# A nanobody against a Bacillota acylphosphatase

The starting design is a 121-residue nanobody, modelled against helix and strand residues of an acylphosphatase from Bacillota. The structures and changes in binding described here are all computed, not measured.

Target: MLRYQIRLTGWVQGVGLRWFINTRAAVNQCTGWVQNQWDGSVLCELQGEESNVDAVLKEIRQGNQFIVVEQMEIHEIPTQTESGFHIR

Starting nanobody: EVQLVESGGGTVQPGGSLRLSCEVSGTFISIQLAGWDRQAPGKQRELVATIRSSGSIKYADSVKGRFAISRDKDKNTVYLEMNNLKPEDTAVYYCDVLYLPLGTTLMLYSWGQGTQVTVSS

In silico complex, binder last:
């Protein structure tokens, strides 16, 4: 069980990224949240079993035809008690 | 600032074997997660295998028992042994790493340009 804070830059706002992350987190049984930032970046906290978190991270990096992640900055943060994944 | 160079791809017959290598060069403190993805024409990229610095390994169901991931920490090289290859394994294979650069606590995620694996009868 681990938790990451992830900052995403690129073509990441207004392109469905928060919904994409929410869906992938749910499929991979991860908890946390995702939020657009005023500077155009997207901030995400993602918690789950190591292999599940790793799978979500790879899917975010991959993006899709509309989502272009140019940079991911990641650091580990303490886990916390929570349920579900939420779009903020 | 790392560079990833994949090698070992090629064309083989069904049932054949290949060994992919990924050399990681540049300036960094450590690699936290390494792995292989693949993308076949017209399909989405999919995870094949991952290995963490802790030694924890994960495989996609489609390759379990046939593929083996490993790493050589001294050479900063990640390997994928592929056995009993099938036509559906045909894809471009990408090496990727989550690494810790010098002078920071922020990790970065990088991947290589890929190597072609073709399994044809």
């Amino acid at each position: 069980m681990l938790r990451y804070q992830i900052r995403l830059t690129g073509w990441v706002q207004g392109v469905g990224l928060r919904w994409f992350i929410n869906t992938r987190a749910a499929v991979n049984q991860c908890t946390g949240w995702v939020q657009n930032q005023w500077d155009g970046s997207v901030l995400c906290e993602l918690q789950g079993e190591e292999s599940n978190v790793d799978a979500v991270l790879k899917e975010i990096r991959q993006g899709n035809q509309f989502i272009v992640v140019e940079q991911m900055e990641i650091h580990e943060i303490p886990t916390q008690t929570e349920s579900g994944f939420h779009i903020r | 600032e790392v560079q990833l160079v994949e090698s070992g791809g090629g064309t083989v017959q069904p049932g054949g074997s290949l060994r992919l290598s990924c050399e990681v060069s540049g300036t960094f403190i450590s690699i936290q997660l390494a792995g292989w993805d693949r993308q076949a024409p017209g399909k989405q990229r999919e995870l094949v295998a991952t290995i963490r610095s802790s030694g924890s390994i994960k495989y996609a169901d489609s390759v379990k028992g046939r593929f083996a991931i490993s790493r050589d920490k001294d050479k900063n090289t990640v390997y994928l042994e592929m056995n009993n290859l099938k036509p559906e394994d045909t894809a471009v294979y990408y090496c990727d790493v989550l690494y810790l650069p010098l002078g920071t606590t922020l990790m970065l995620y990088s991947w290589g340009q890929g190597t072609q694996v073709t399994v044809s009868s």

Numbering is sequential along each chain, not by an antibody scheme. The binder's Arg52, in CDR2, forms salt bridges with target Glu50 and Asp54, while its Asp37 and Asp96 pair with target Lys58. In CDR3, Met107 makes a backbone hydrogen bond with target strand residue Ile74, and Tyr109 lies against target Lys58, Arg61 and Met72.

Substitutions are always in the binder, and each design is built on the parent, the best design so far.

## 1. F28G/G35D/S53D/S56R

Phe28 and Ser53 make no lasting contact, while Gly35 grazes target Lys58 and Ser56 grazes target Glu50. The substitutions are predicted to make the nanobody bind better, and this design becomes the parent. Asp35 forms a salt bridge with target Lys58, and Arg56 with target Glu50 and Asp54. Charge pairing probably helps, though no substitution is isolated.

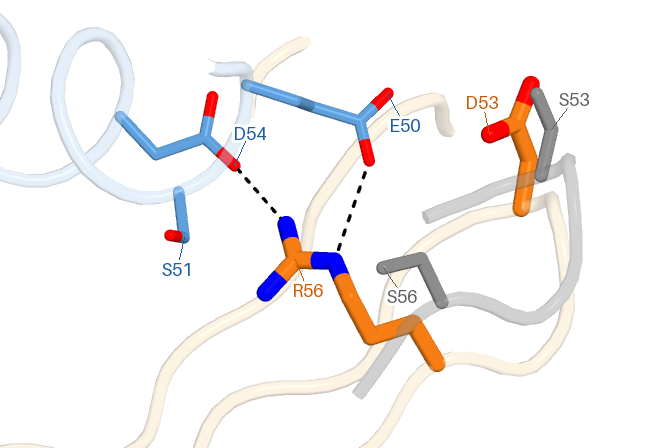
S56R and S53D near target Glu50, Ser51 and Asp54, with old side chains gray, new ones orange and target residues blue. Throughout, dashed lines are the polar contacts of just the one model drawn; only those that persist from model to model count as bonds in the text.

## 2. L33W/R52A/D96G/L108Y

Leu33 rests on target Asp54 and Leu108 on target Glu73; Arg52 and Asp96 supply salt bridges. The modelled binder appears to bind far less tightly, and the parent stays. No reliable pose emerges, but removing charges that complement the target is a plausible cause.

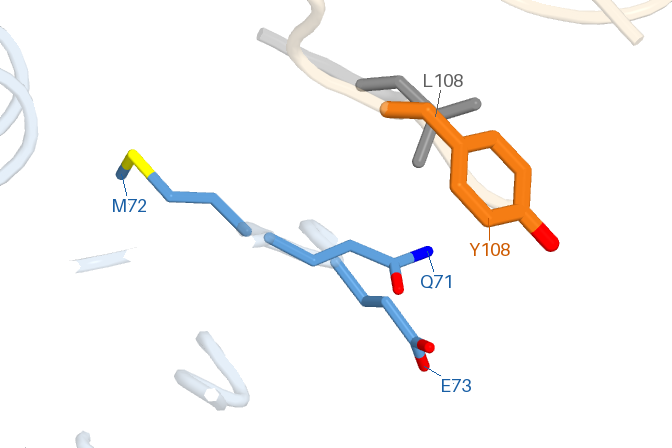
L108Y beside target Gln71, Met72 and Glu73.

## 3. R52N/T105E/L106R/Y109L

Arg52 pairs with the target's acids. In CDR3, Thr105 brushes target Ile74 and His75, Leu106 covers target Glu73 and His75, and Tyr109 meets target Leu57, Arg61 and Met72. Once these are replaced, the predicted interaction is severely undermined. The pose is uncertain, and either loop could be responsible.

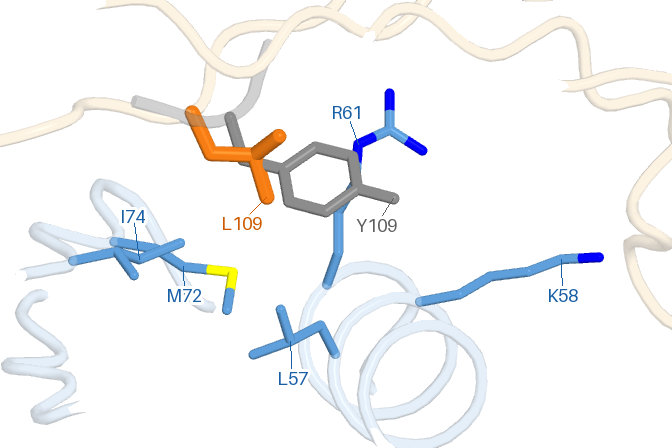
Y109L among target Leu57, Lys58, Arg61, Met72 and Ile74.

## 4. D35N/Y109R

Asp35 pairs with target Lys58, and Tyr109 lies against target Leu57, Arg61 and Met72. In silico, this looks like a major downgrade. The model cannot place the binder with confidence. Asn35 gives up a negative charge and Arg109 would bring a positive one near target Arg61, both plausibly unwelcome on this basic patch.

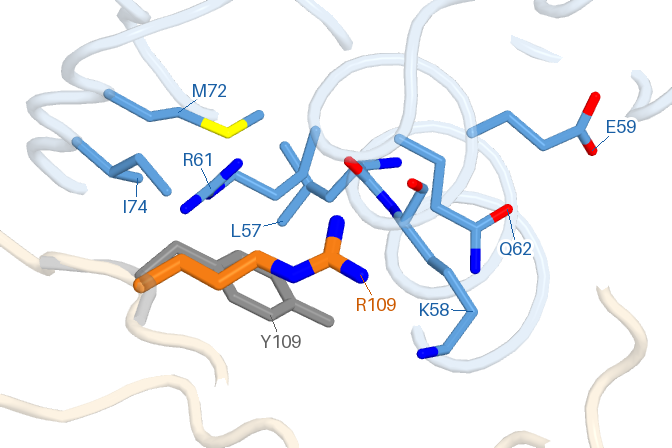
Y109R, laid onto the parent's pose, near target Leu57, Lys58, Arg61 and Met72.

## 5. D35S/T105Q

Asp35 bridges to target Lys58, while Thr105 only skims target Ile74 and His75. The substitutions make little difference to predicted binding, so the parent is kept. Ser35 hydrogen-bonds to that lysine, apparently an adequate replacement for the salt bridge, and Gln105 remains peripheral.

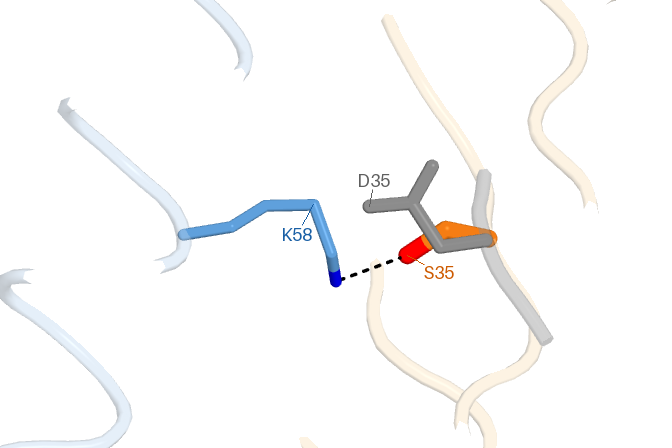
D35S beside target Lys58.

## 6. Q32V/S54N

Neither Gln32 nor Ser54 of the binder touches the target consistently. With Q32V/S54N, the modelled binder appears to bind more tightly, and both are carried forward. Asn54 hydrogen-bonds to target Glu50, perhaps because its amide reaches farther than a serine hydroxyl. Val32 makes no lasting contact, though it may still contribute.

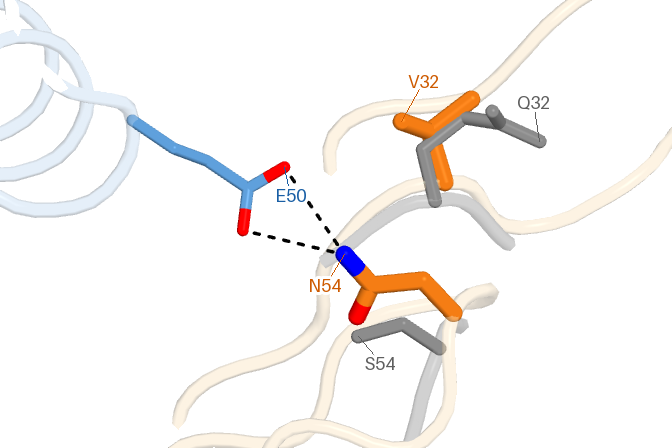
S54N and Q32V, shown with target Glu50.

## 7. R52L/R56G/L98F/L106M

Both arginines pair with target Glu50, Leu98 grazes target Ile74, and Leu106 lies along target Glu73 to His75. With all four replaced, the computed interaction is greatly weakened, and no dependable pose remains. Stripping positive charge from CDR2 probably leaves the target's acids without partners.

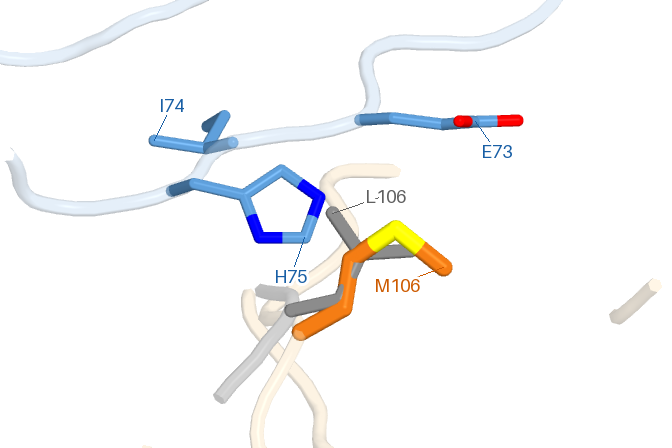
L106M beside target Glu73, Ile74 and His75.

## 8. P101I

Pro101, in CDR3, has no persistent contact with the target. Computationally, P101I looks like an upgrade, and it joins the parent. Ile101 also stays clear, but the binder's Thr105 now hydrogen-bonds to target His75. Releasing proline's backbone constraint may let the loop settle against the strand.

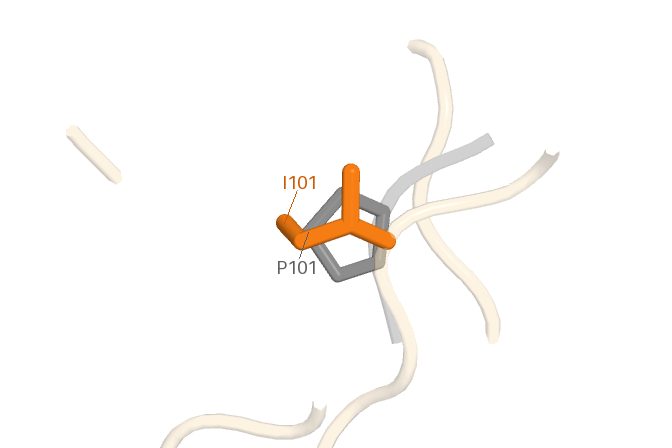
P101I, with no target residue close enough to be drawn.

## 9. R52N

Arg52 hydrogen-bonds to target Tyr4 and forms salt bridges with target Glu50 and Asp54. R52N is predicted to make the nanobody bind worse. Asn52 manages only a hydrogen bond to Glu50. The binder's Asn54 loses its hydrogen bond, its Asp96 loses its salt bridge, and its Asp35 sits near the like-charged target Asp54. Arginine's reach and charge seem to organize the surrounding network.

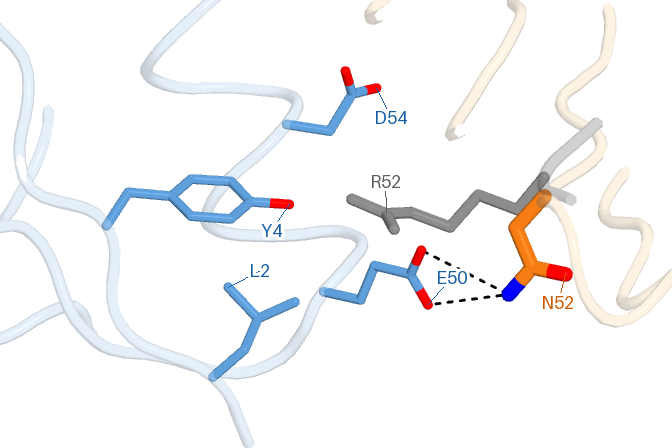
R52N near target Leu2, Tyr4, Glu50 and Asp54.

## 10. N54Y/D96K/M107L/Y109L

The binder's Asn54 bonds to target Glu50 and its Asp96 to target Lys58. Met107 lies on target Tyr4, Ile74 and His75, and Tyr109 on target Leu57, Arg61 and Met72. With these substitutions, modelled binding appears much looser, and no pose is trustworthy. Lys96 would face another lysine, one likely liability among several.

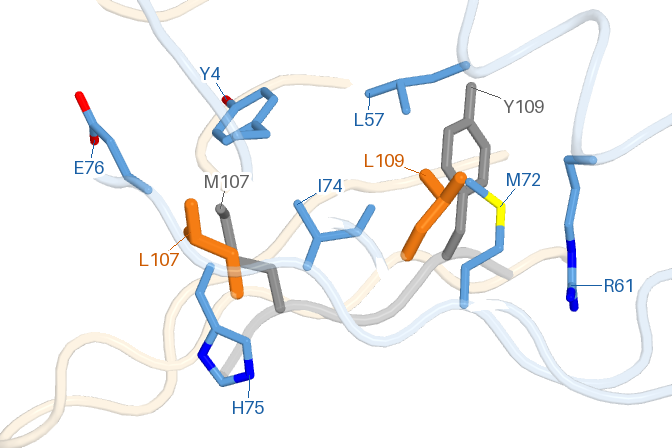
M107L and Y109L near target Tyr4, Leu57, Arg61, Met72 and Ile74.

## 11. L106H/M107F

Leu106 covers target Glu73 and His75, while Met107 touches target Tyr4, Ile74 and His75. Once L106H/M107F is made, the predicted interaction is sharply undermined. His106 gains a hydrogen bond to Glu73, and Phe107 keeps the backbone bond to Ile74 but loses Tyr4 and His75. The binder's Thr105 also releases His75. A rigid ring may fit here less well than flexible methionine.

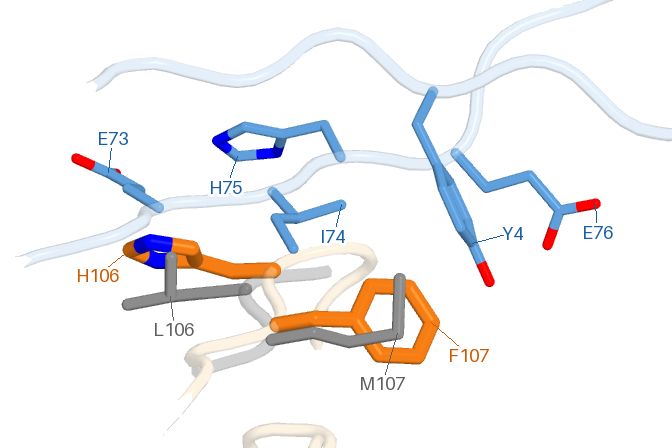
M107F and L106H beside target Tyr4 and Glu73 to Glu76.

## 12. L106T

Leu106 rests against target Glu73 and His75. In silico, L106T looks like a wash, and leucine is retained. Thr106 touches the same residues, suggesting that a large hydrophobic side chain is unnecessary here.

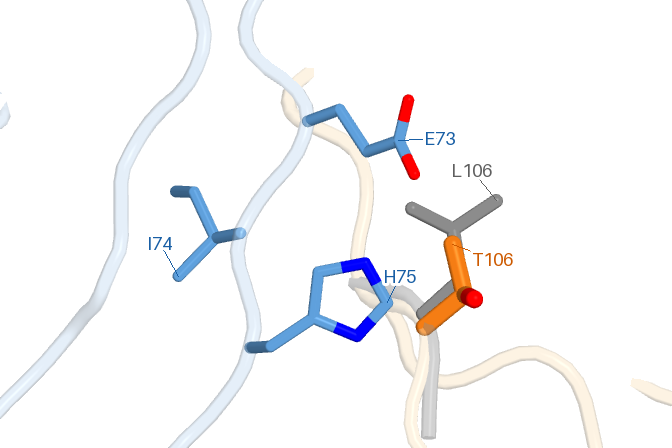
L106T beside target Glu73, Ile74 and His75.

## 13. R56H/Y109W

Arg56 pairs with target Glu50, and Tyr109 contacts target Leu57, Arg61 and Met72. The substitutions leave predicted binding about the same, and the parent stands. His56 hydrogen-bonds to Glu50, Trp109 keeps Leu57 and Arg61, and the binder's Met107 picks up target Glu76. A polar partner and an aromatic face seem sufficient, although opposing effects could cancel.

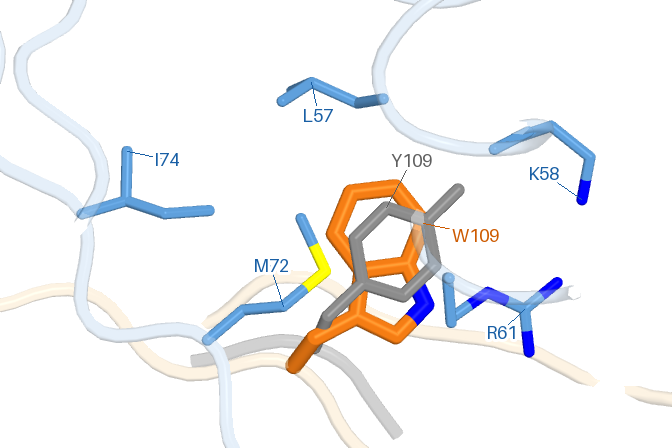
Y109W among target Leu57, Lys58, Arg61, Met72 and Ile74.

## 14. D35L/R52L/R56V/T105K

Asp35, Arg52 and Arg56 all form salt bridges, and Thr105 hydrogen-bonds to target His75. With these replaced, the binder is expected to bind far less tightly. There is no convincing pose, probably because aliphatic side chains cannot satisfy the target's charged helix residues.

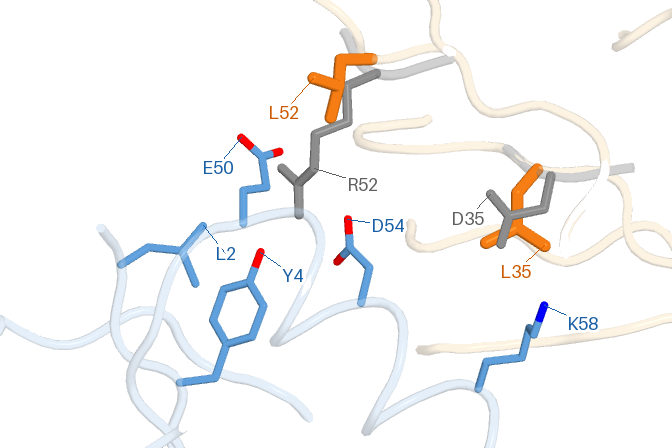
R52L and D35L near target Tyr4, Glu50, Asp54 and Lys58.

## 15. D35G/M107Y

Asp35 pairs with target Lys58, and Met107 spans target Tyr4, Ile74 and His75. After D35G/M107Y, the computed interaction is much weaker. Gly35 scarcely reaches Lys58. Tyr107 keeps the backbone bond to Ile74 and hydrogen-bonds to target Glu76 but, like Phe107, loses Tyr4 and His75. Either substitution could explain the decline.

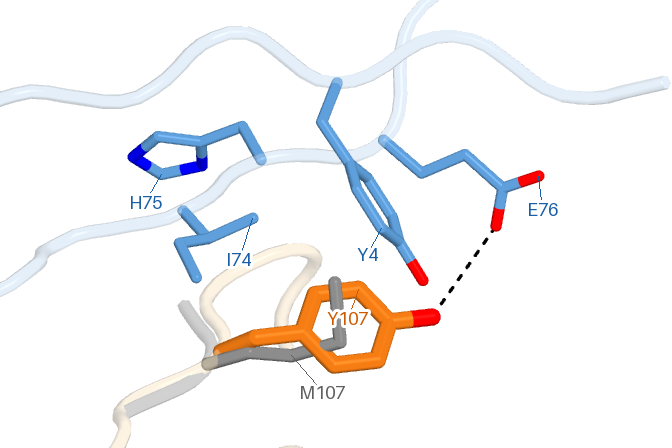
M107Y near target Tyr4, Ile74, His75 and Glu76.

## 16. D96K/T105V/L108Y/Y109H

Asp96 pairs with target Lys58, Thr105 bonds to target His75, Leu108 touches target Glu73, and Tyr109 meets target Leu57, Arg61 and Met72. In the computation, this looks like a steep downgrade, with no credible pose. Charge reversal facing the lysine is again suspect, and Val105 lacks threonine's hydroxyl.

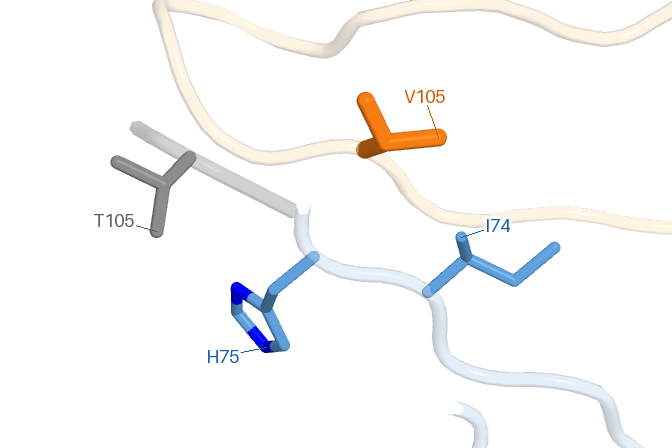
T105V, laid onto the parent's pose, beside target Ile74 and His75.

## 17. R52F

Arg52 engages target Tyr4, Glu50 and Asp54. R52F is predicted to make the nanobody bind worse, so it is not adopted. Phe52 rests on target Glu50 and Ser51 without polar bonds, and the binder's Asp35 again lies near target Asp54. Bulk apparently cannot replace charge.

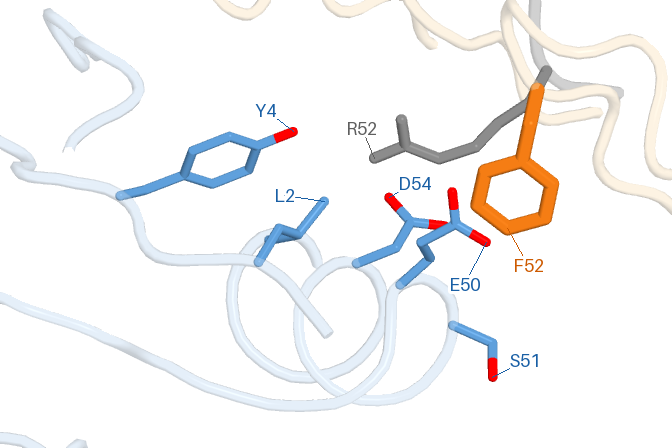
R52F near target Tyr4, Glu50, Ser51 and Asp54.

## The resulting design

The best overall is design 8, carrying F28G/Q32V/G35D/S53D/S54N/S56R/P101I. It is predicted to bind far better than the start, with moderate confidence in the modelled interface.

Final nanobody: EVQLVESGGGTVQPGGSLRLSCEVSGTGISIVLADWDRQAPGKQRELVATIRDNGRIKYADSVKGRFAISRDKDKNTVYLEMNNLKPEDTAVYYCDVLYLILGTTLMLYSWGQGTQVTVSS

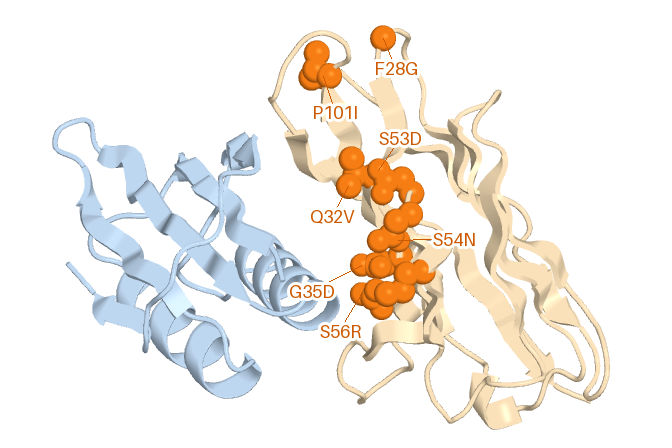
The final complex, with the target pale blue, the binder pale orange and side chains that differ from the start as orange spheres.

## What this target wants

The predictions favor a binder that complements both charged patches on the helix. Target Glu50 and Asp54 call for arginine at binder position 52, the clearest single requirement, supported by hydrogen-bond donors at 54 and 56. Target Lys58 is best met by the binder's Asp37 and Asp96, with aspartate or serine at 35.

Along the strand, the predictions favor Met107, which combines a backbone bond to target Ile74 with packing on target Tyr4 and His75. They also favor isoleucine over proline at 101, allow leucine or threonine at 106, and accept tyrosine or tryptophan at 109, against target Leu57 and Arg61.

They discourage trading Arg52 for a neutral residue. Positive charge at 96 or 109 and aromatic rings at 107 also look unfavorable, though these appear only alongside other substitutions.